Scientist: The target is a nucleotidyltransferase domain-containing protein from unclassified Nitrospira, with this sequence: MATPVTTTVDRARLTAIADRLRRDYGAARIILFGSAARDMVTAHSDIDLLVIAETRERFYERAASVLRTVRELSYGLPLAPIVLTAKELQARLDRGDQFMAEVVGTGVDL

The starting nanobody, numbered sequentially along its chain, is: QVQLQESGGGLVQAGGSLRLSCAASGSTISDYAAGWYRQAPGKQREFVAISDSVVTLTAGSVKGRFTISRDNAKNTVYLQMNSLEPEDTAVYYCNVNKTFQQYWGQGTQVTVSA

Here is the predicted structure of the unmutated complex.
């Protein structure tokens, strides 16, 4: 009935990506959000990930580190990671960041 | 495979406390992220608190008042709710999740009277 173009093949790749991030980047939690999370049966332009990890990297270097960590698994996928520490994410939630609350509350855990 | 049963809801006056419990069966949930969500009439479901072995997140609206915890020996997740306000009135749902696998309880009603 439904054509889960992204759920069958992309689920396996996204699971492998998440496993690699937990193992090699130290990610505690990975959340799929955005258009890919809303419309799994149509084409999507980016694959948005919120990566919660303990890192001392400067904010603007973190996405590149995530992409390098999963390069072999992610070729051809338009990954768009946002990386926050748990403390940074909680601080945003404490200040009423509605975008992050929506990502955490409605995103798809990997 | 995992079945969740919430308990502990009810009617309470503003300023009071309740503790919600979510007992899991079918499989141990120690490897799962566990969370509490709520839905008030006419509103979208919102997260309340989420915890796994490393990360605990709490919605800003309940920060400092609600605390998620778990007891892995009892395969149970808790939500301690203090300083309750009428705006906390909702059906509260337990959720556990792990890599595309999600399980939900049926919900327990919490009603906070002024």
């Amino acid at each position: 009935m439904a054509t889960p173009v992204t759920t069958t093949v992309d689920r396996a790749r996204l699971t492998a990506i998440a496993d690699r991030l937990r193992r090699d980047y130290g990610a505690a939690r990975i959340i799929l959000f955005g258009s890919a999370a809303r419309d799994m049966v149509t084409a999507h332009s980016d694959i948005d990930l919120l990566v919660i990890a303990e890192t001392r990297e400067r904010f603007y270097e973190r996405a590149a580190s995530v992409l390098r960590t999963v390069r072999e698994l992610s070729y051809g996928l338009p990954l768009a990671p946002i990386v926050l520490t748990a403390k940074e994410l909680q601080a945003r939630l404490d200040r009423g960041d509605q975008f992050m609350a929506e990502v955490v509350g409605t995103g798809v855990d990997l | 495979q995992v079945q969740l049963q919430e308990s502990g809801g009810g009617l309470v006056q503003a300023g009071g406390s309740l503790r919600l419990s979510c007992a899991a069966s079918g499989s141990t949930i120690s490897d799962y992220a566990a969370g509490w969500y709520r839905q008030a009439p006419g509103k979208q479901r919102e997260f309340v608190a989420i915890s796994d072995s490393v990360v605990t997140l709490t919605a800003g609206s309940v920060k400092g008042r609600f605390t998620i915890s778990r007891d892995n020996a009892k395969n149970t997740v808790y939500l301690q709710m203090n300083s309750l306000e009428p705006e906390d009135t909702a059906v509260y749902y337990c959720n556990v999740n792990k890599t595309f696998q999600q399980y939900w309880g049926q919900g327990t009603q919490v009603t906070v009277s002024a």

All structures and effects here come from computation, and none from experiment.

Scientist: How is predicted binding affected by D52L, V55I and T99L?

Colleague: Positively, so this becomes the running best. In CDR2, L52 packs against target R29, which the aspartate only grazed, and I55 keeps valine's contact with target A86. In CDR3, L99 gives up target T15, keeps L110 and gains a backbone hydrogen bond with D109. Contacts also shift elsewhere, and no single mutation can take the credit.

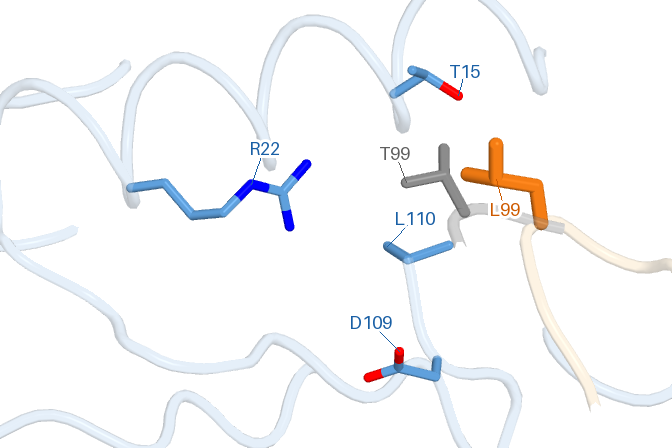
T99L near target T15, R22, D109 and L110, with the old side chain gray, the new one orange and target residues blue. Each close-up shows one of several predicted models, with close polar atoms joined by dashes; the description keeps to bonds found in a majority of the models.

Scientist: Do Y32T, T58Q, K98N and F100D strengthen or weaken the modelled complex?

Colleague: They weaken it greatly, leaving no reliable pose. Binder F100 sits against target R11, L32, V108 and L110, a largely hydrophobic patch where a small, charged aspartate plausibly fits poorly. The other mutations may contribute.

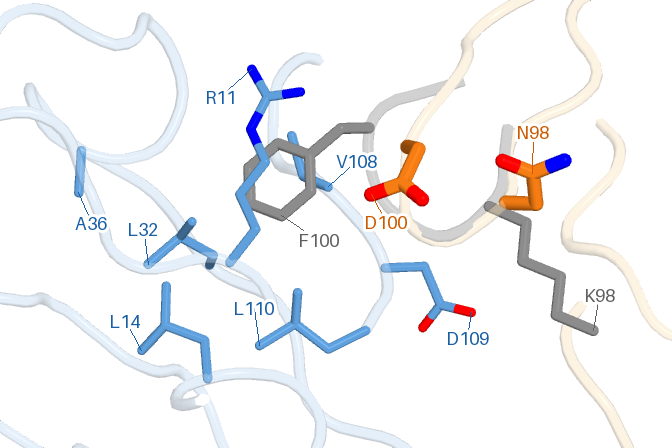
F100D and K98N, overlaid on the earlier pose, near target R11, L32, V108, D109 and L110.

Scientist: Would swapping the running best for the A33V, L52R, L57Y, F100W variant improve our predicted hit?

Colleague: No, it's a major setback, with no trustworthy placement. L52R puts a positive charge where leucine meets target R29. The other mutations enlarge side chains already touching the target, including L57 against the helix bearing L89 and L93. Repulsion and crowding are both possible.

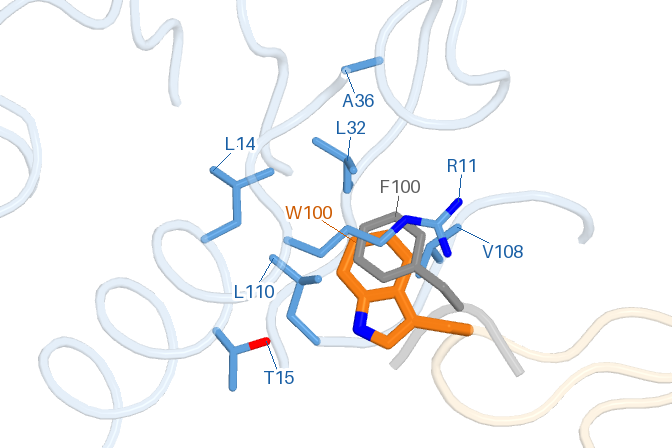
F100W near target R11, L32, V108 and L110.

Scientist: Where does the L52Y, T56D, L99M, F100L variant stand relative to the running best in predicted binding?

Colleague: Far behind, and its docking is uncertain. Binder positions 99 and 100 stay hydrophobic, so shape may matter around target V108 and L110. The CDR2 changes near target R29 and Q90 could equally be responsible.

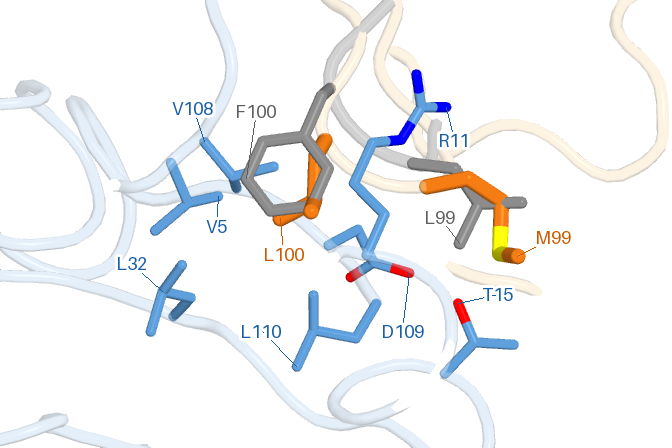
F100L and L99M near target R11, L32, V108, D109 and L110.

Scientist: Is the I55M, L99I variant predicted to be a stronger binder than the running best?

Colleague: No, much weaker, with no dependable pose. I55 rests on target A86, while L99 meets target D109 and L110. Methionine is more flexible and isoleucine branches closer to the backbone, but the contacts don't explain so large a loss.

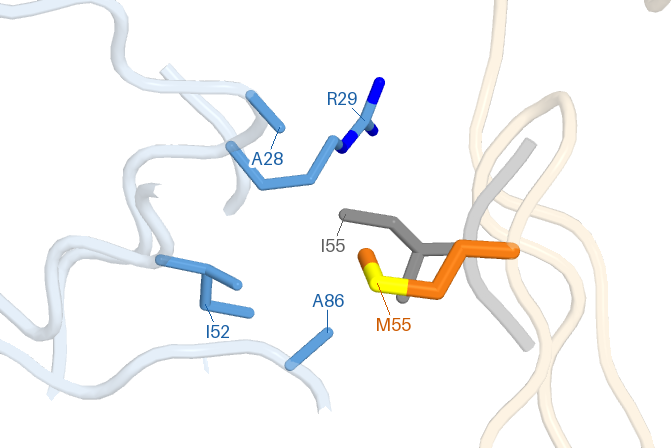
I55M near target A28, R29, I52 and A86.

Scientist: What do L52F and N97D do to predicted binding?

Colleague: They hurt it badly, and no convincing complex forms. Binder N97 hydrogen-bonds to the backbone of target D109. Aspartate lacks asparagine's side-chain donor and brings negative charge near another acid. Phenylalanine might also crowd target R29.

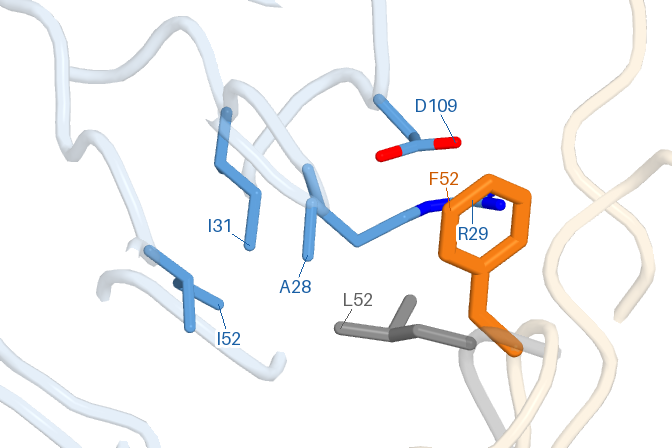
L52F, overlaid on the earlier pose, near target A28, R29 and D109.

Scientist: Is the modelled complex strengthened or weakened by V54E, T56I, T58Y and Q102R?

Colleague: Strengthened, and we carry these forward. In CDR3, R102 reaches the backbone of target G107 with a hydrogen bond that glutamine didn't make. Y58 keeps the backbone hydrogen bond to target Q90, I56 still only brushes it, and E54 has no lasting contact. Binder I55 and K63 add packing on target A28 and Q90, respectively. Arginine's reach is a plausible contributor, though it isn't isolated.

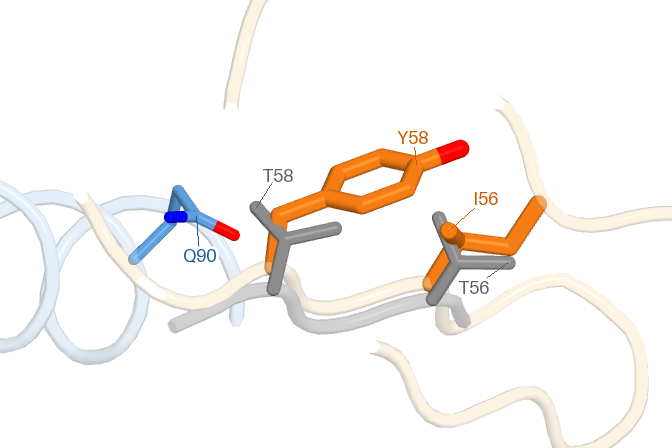
T58Y and T56I beside target Q90.

Scientist: Would adopting L57M, Y58V, N97G and L99E improve our hit in the predictions?

Colleague: No, it's a large step back, without a credible pose. Glutamate replaces a leucine that packs on target L110, placing an acid beside target D109. Methionine may also fit less well than L57 against target L89, Q90, L93 and V104.

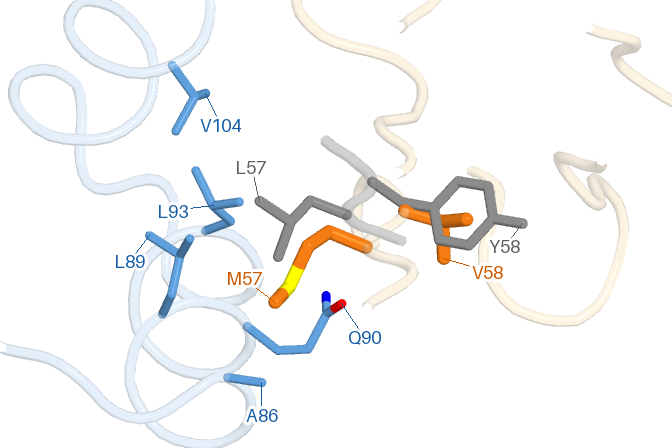
L57M and Y58V near target L89, Q90, L93 and V104.

Scientist: Where do I50Y, Y58F and R102Q leave predicted binding relative to the running best?

Colleague: Behind it. In CDR2, Y50 keeps target V104 and adds packing and hydrogen bonds with R29 and D109, while F58 retains the backbone bond to target Q90. Reverting to Q102 loses the bond to target G107. That fits a useful role for arginine, although burying tyrosine among charged residues could carry its own cost.

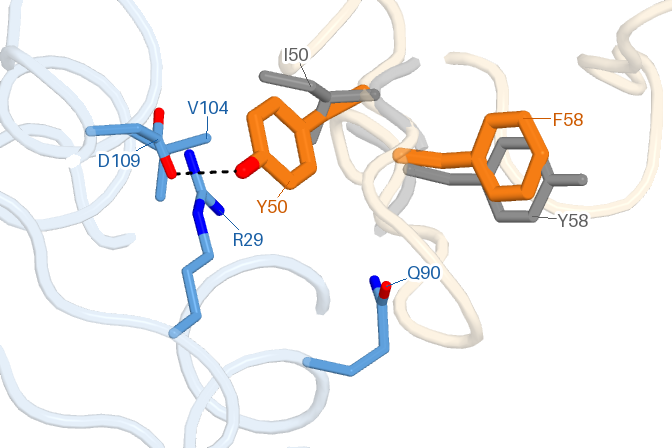
I50Y and Y58F near target R29, Q90, V104 and D109.

Scientist: Is the A33G, L57F, L99R variant expected to bind more strongly than the running best?

Colleague: No, more weakly. F57 picks up target I52 and A86 but loses V104. R99 keeps the backbone bond with target D109, yet loses L110 and approaches the like-charged R22. G33 gives up alanine's faint contacts. Poorer packing and repulsion probably outweigh the gains.

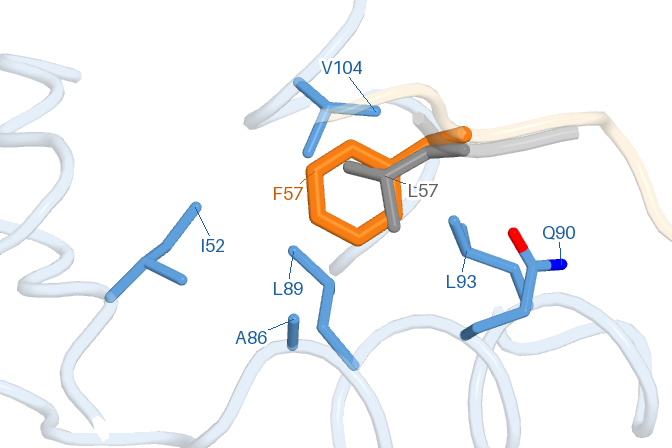
L57F near target I52, A86, L89, L93 and V104.

Scientist: How do I55V and F100Q affect predicted binding?

Colleague: Very negatively. Q100 keeps target V108 but loses R11, L32 and L110. V55 touches target R29 instead of A28 and I52. Valine was there in the starting design, so I suspect the lost aromatic packing, although the surroundings have changed since then.

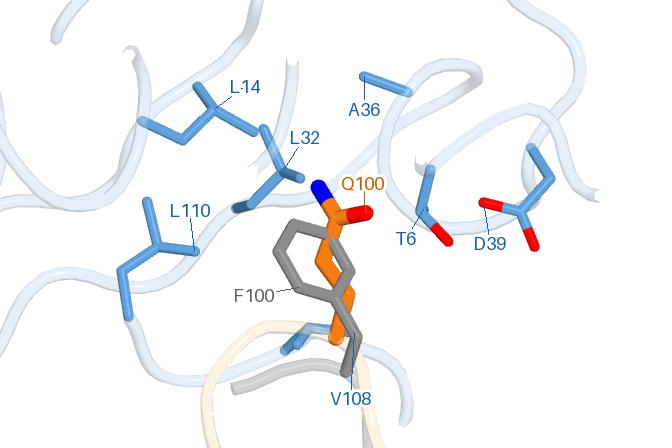
F100Q near target L32, V108 and L110.

Scientist: Do T28S, L52D, S53G and L99T make the computed complex stronger or weaker?

Colleague: Weaker. D52 forms a salt bridge with target R29 but also lies near the acidic D109, which may offset it. T99 trades target L110 for T15 and keeps the backbone bond with D109, so that bond doesn't require leucine. Binder positions 28 and 53 make no persistent contact before or after.

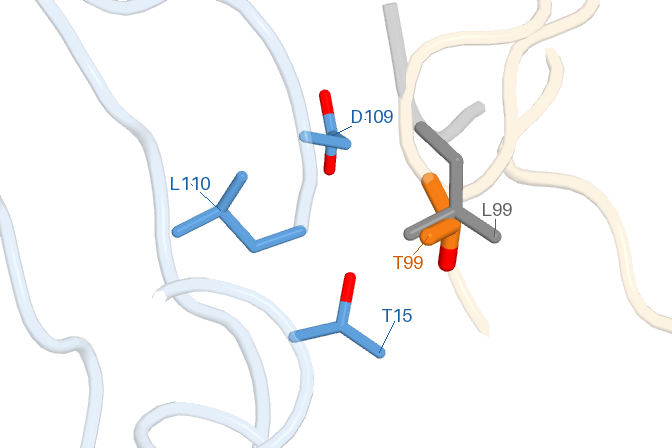
L99T near target T15, D109 and L110.

Scientist: Would switching to the I50E, L57Y, L99I variant give us a better predicted hit?

Colleague: No, a far worse one. E50 gains a salt bridge with target R29 but leaves V104. Y57 keeps target L89 and L93 while losing Q90 and V104. I99 holds target L110 without the backbone bond to D109, and framework F47 slips off target L93. New hydrogen bonds from binder Y37 and N97 apparently can't compensate.

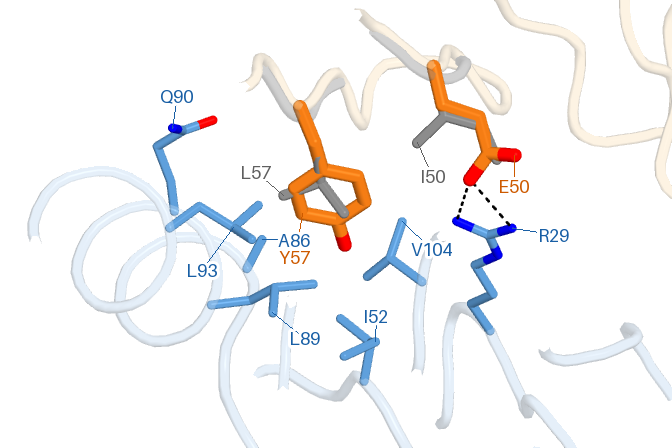
L57Y and I50E near target R29, L89, L93 and V104.

Scientist: How does the Y58T, N97V, L99F, F100Y variant compare with the running best in predicted binding?

Colleague: It falls far behind, with no reliable placement. Position 58 reverts to threonine, which made the same bond to target Q90, so CDR3 seems the likelier cause. A ring at binder position 99 and a hydroxyl at 100 might disturb the fit around target V108 and L110.

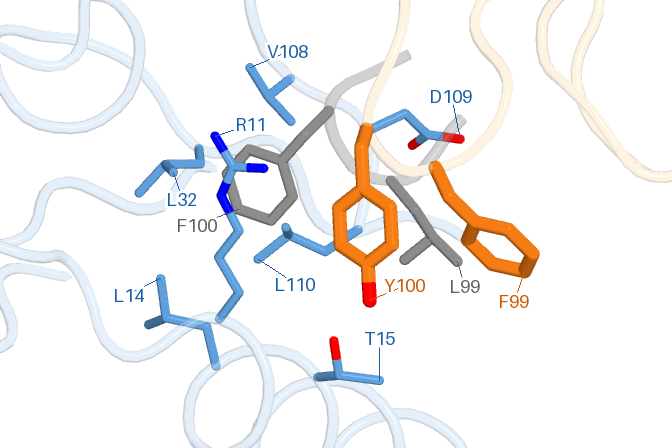
F100Y and L99F, overlaid on the earlier pose, near target R11, V108, D109 and L110.

Scientist: Do I55Y, L57W and N97Y give a stronger predicted binder?

Colleague: No, a much weaker one, whose pose is unresolved. Large rings replace I55 against target A28 and I52, L57 against the target helix around L93, and N97 near target G107 and D109. Crowding is a reasonable guess.

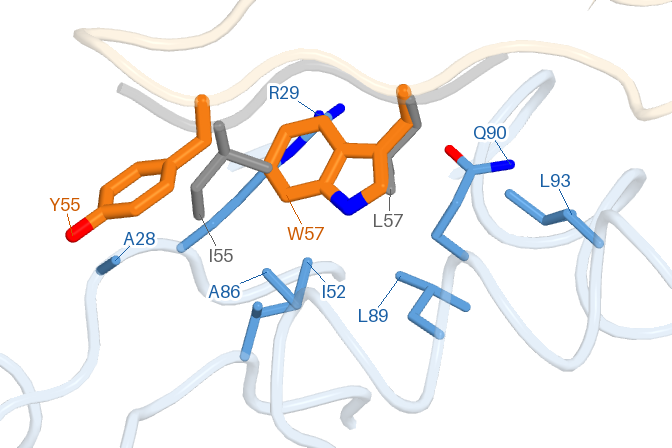
L57W and I55Y, overlaid on the earlier pose, near target A28, I52, L89 and L93.

Scientist: How is predicted binding affected by S53G and K98R?

Colleague: Positively, making this the running best. The mutated residues touch little: G53 grazes target R29, and R98 brushes target D109 as lysine did. Neighboring binder L52 gains a backbone hydrogen bond to R29 and packing on D109, while I55 loses target A28. Glycine may let CDR2 settle differently, but the earlier design containing it fared worse, and neither mutation appears alone.

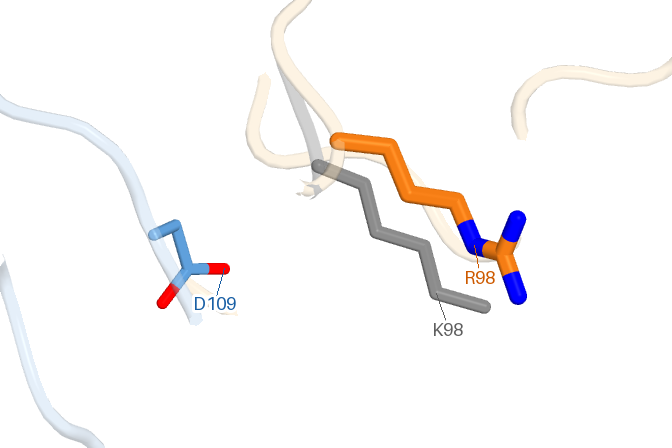
K98R beside target D109.

Scientist: Which design comes out best overall?

Colleague: That last one, predicted to bind far better than the start, with a confidently modelled interface. It carries D52L, S53G, V54E, V55I, T56I, T58Y, K98R, T99L and Q102R: QVQLQESGGGLVQAGGSLRLSCAASGSTISDYAAGWYRQAPGKQREFVAISLGEIILYAGSVKGRFTISRDNAKNTVYLQMNSLEPEDTAVYYCNVNRLFQRYWGQGTQVTVSA

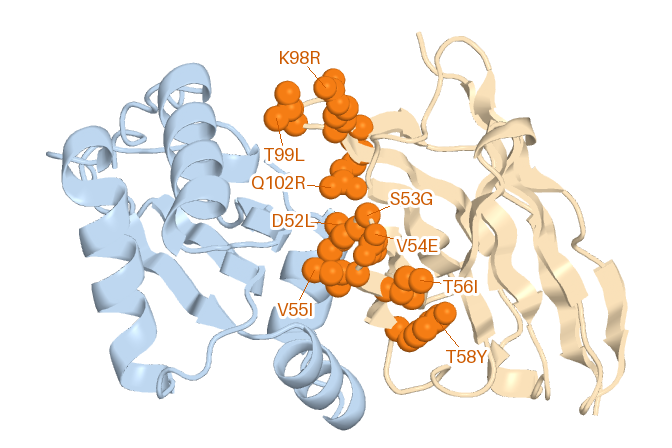
The final complex, with the target pale blue, the binder pale orange and side chains that differ from the start as orange spheres.

Scientist: What does this target want from a binder?

Colleague: The predictions favor hydrophobic packing in two areas. Binder F47, I50 and L57 cover the helical surface around target L93 and V104, with K63 forming a salt bridge to target D94 nearby. Binder L99 and F100 cover target L110, V108, L32 and R11. Every design replacing L57, L99 or F100 fares worse, though always with accompanying mutations.

They also favor hydrogen bonds to the target's backbone: from binder Y37 to G105, from N97 and L99 to D109, and from the long side chain of R102 to T106 and G107. In CDR2, the preferred design has leucine at 52 against target R29, glycine at 53, isoleucine at 55 and a backbone bond from 58 to target Q90.

The things to avoid, on these predictions, are larger rings at binder positions 50, 52, 55 and 57, polar replacements for F100, and charges at 50, 52 or 99. With target R29 and D109 so close together, a new salt bridge can bring repulsion or cost existing packing.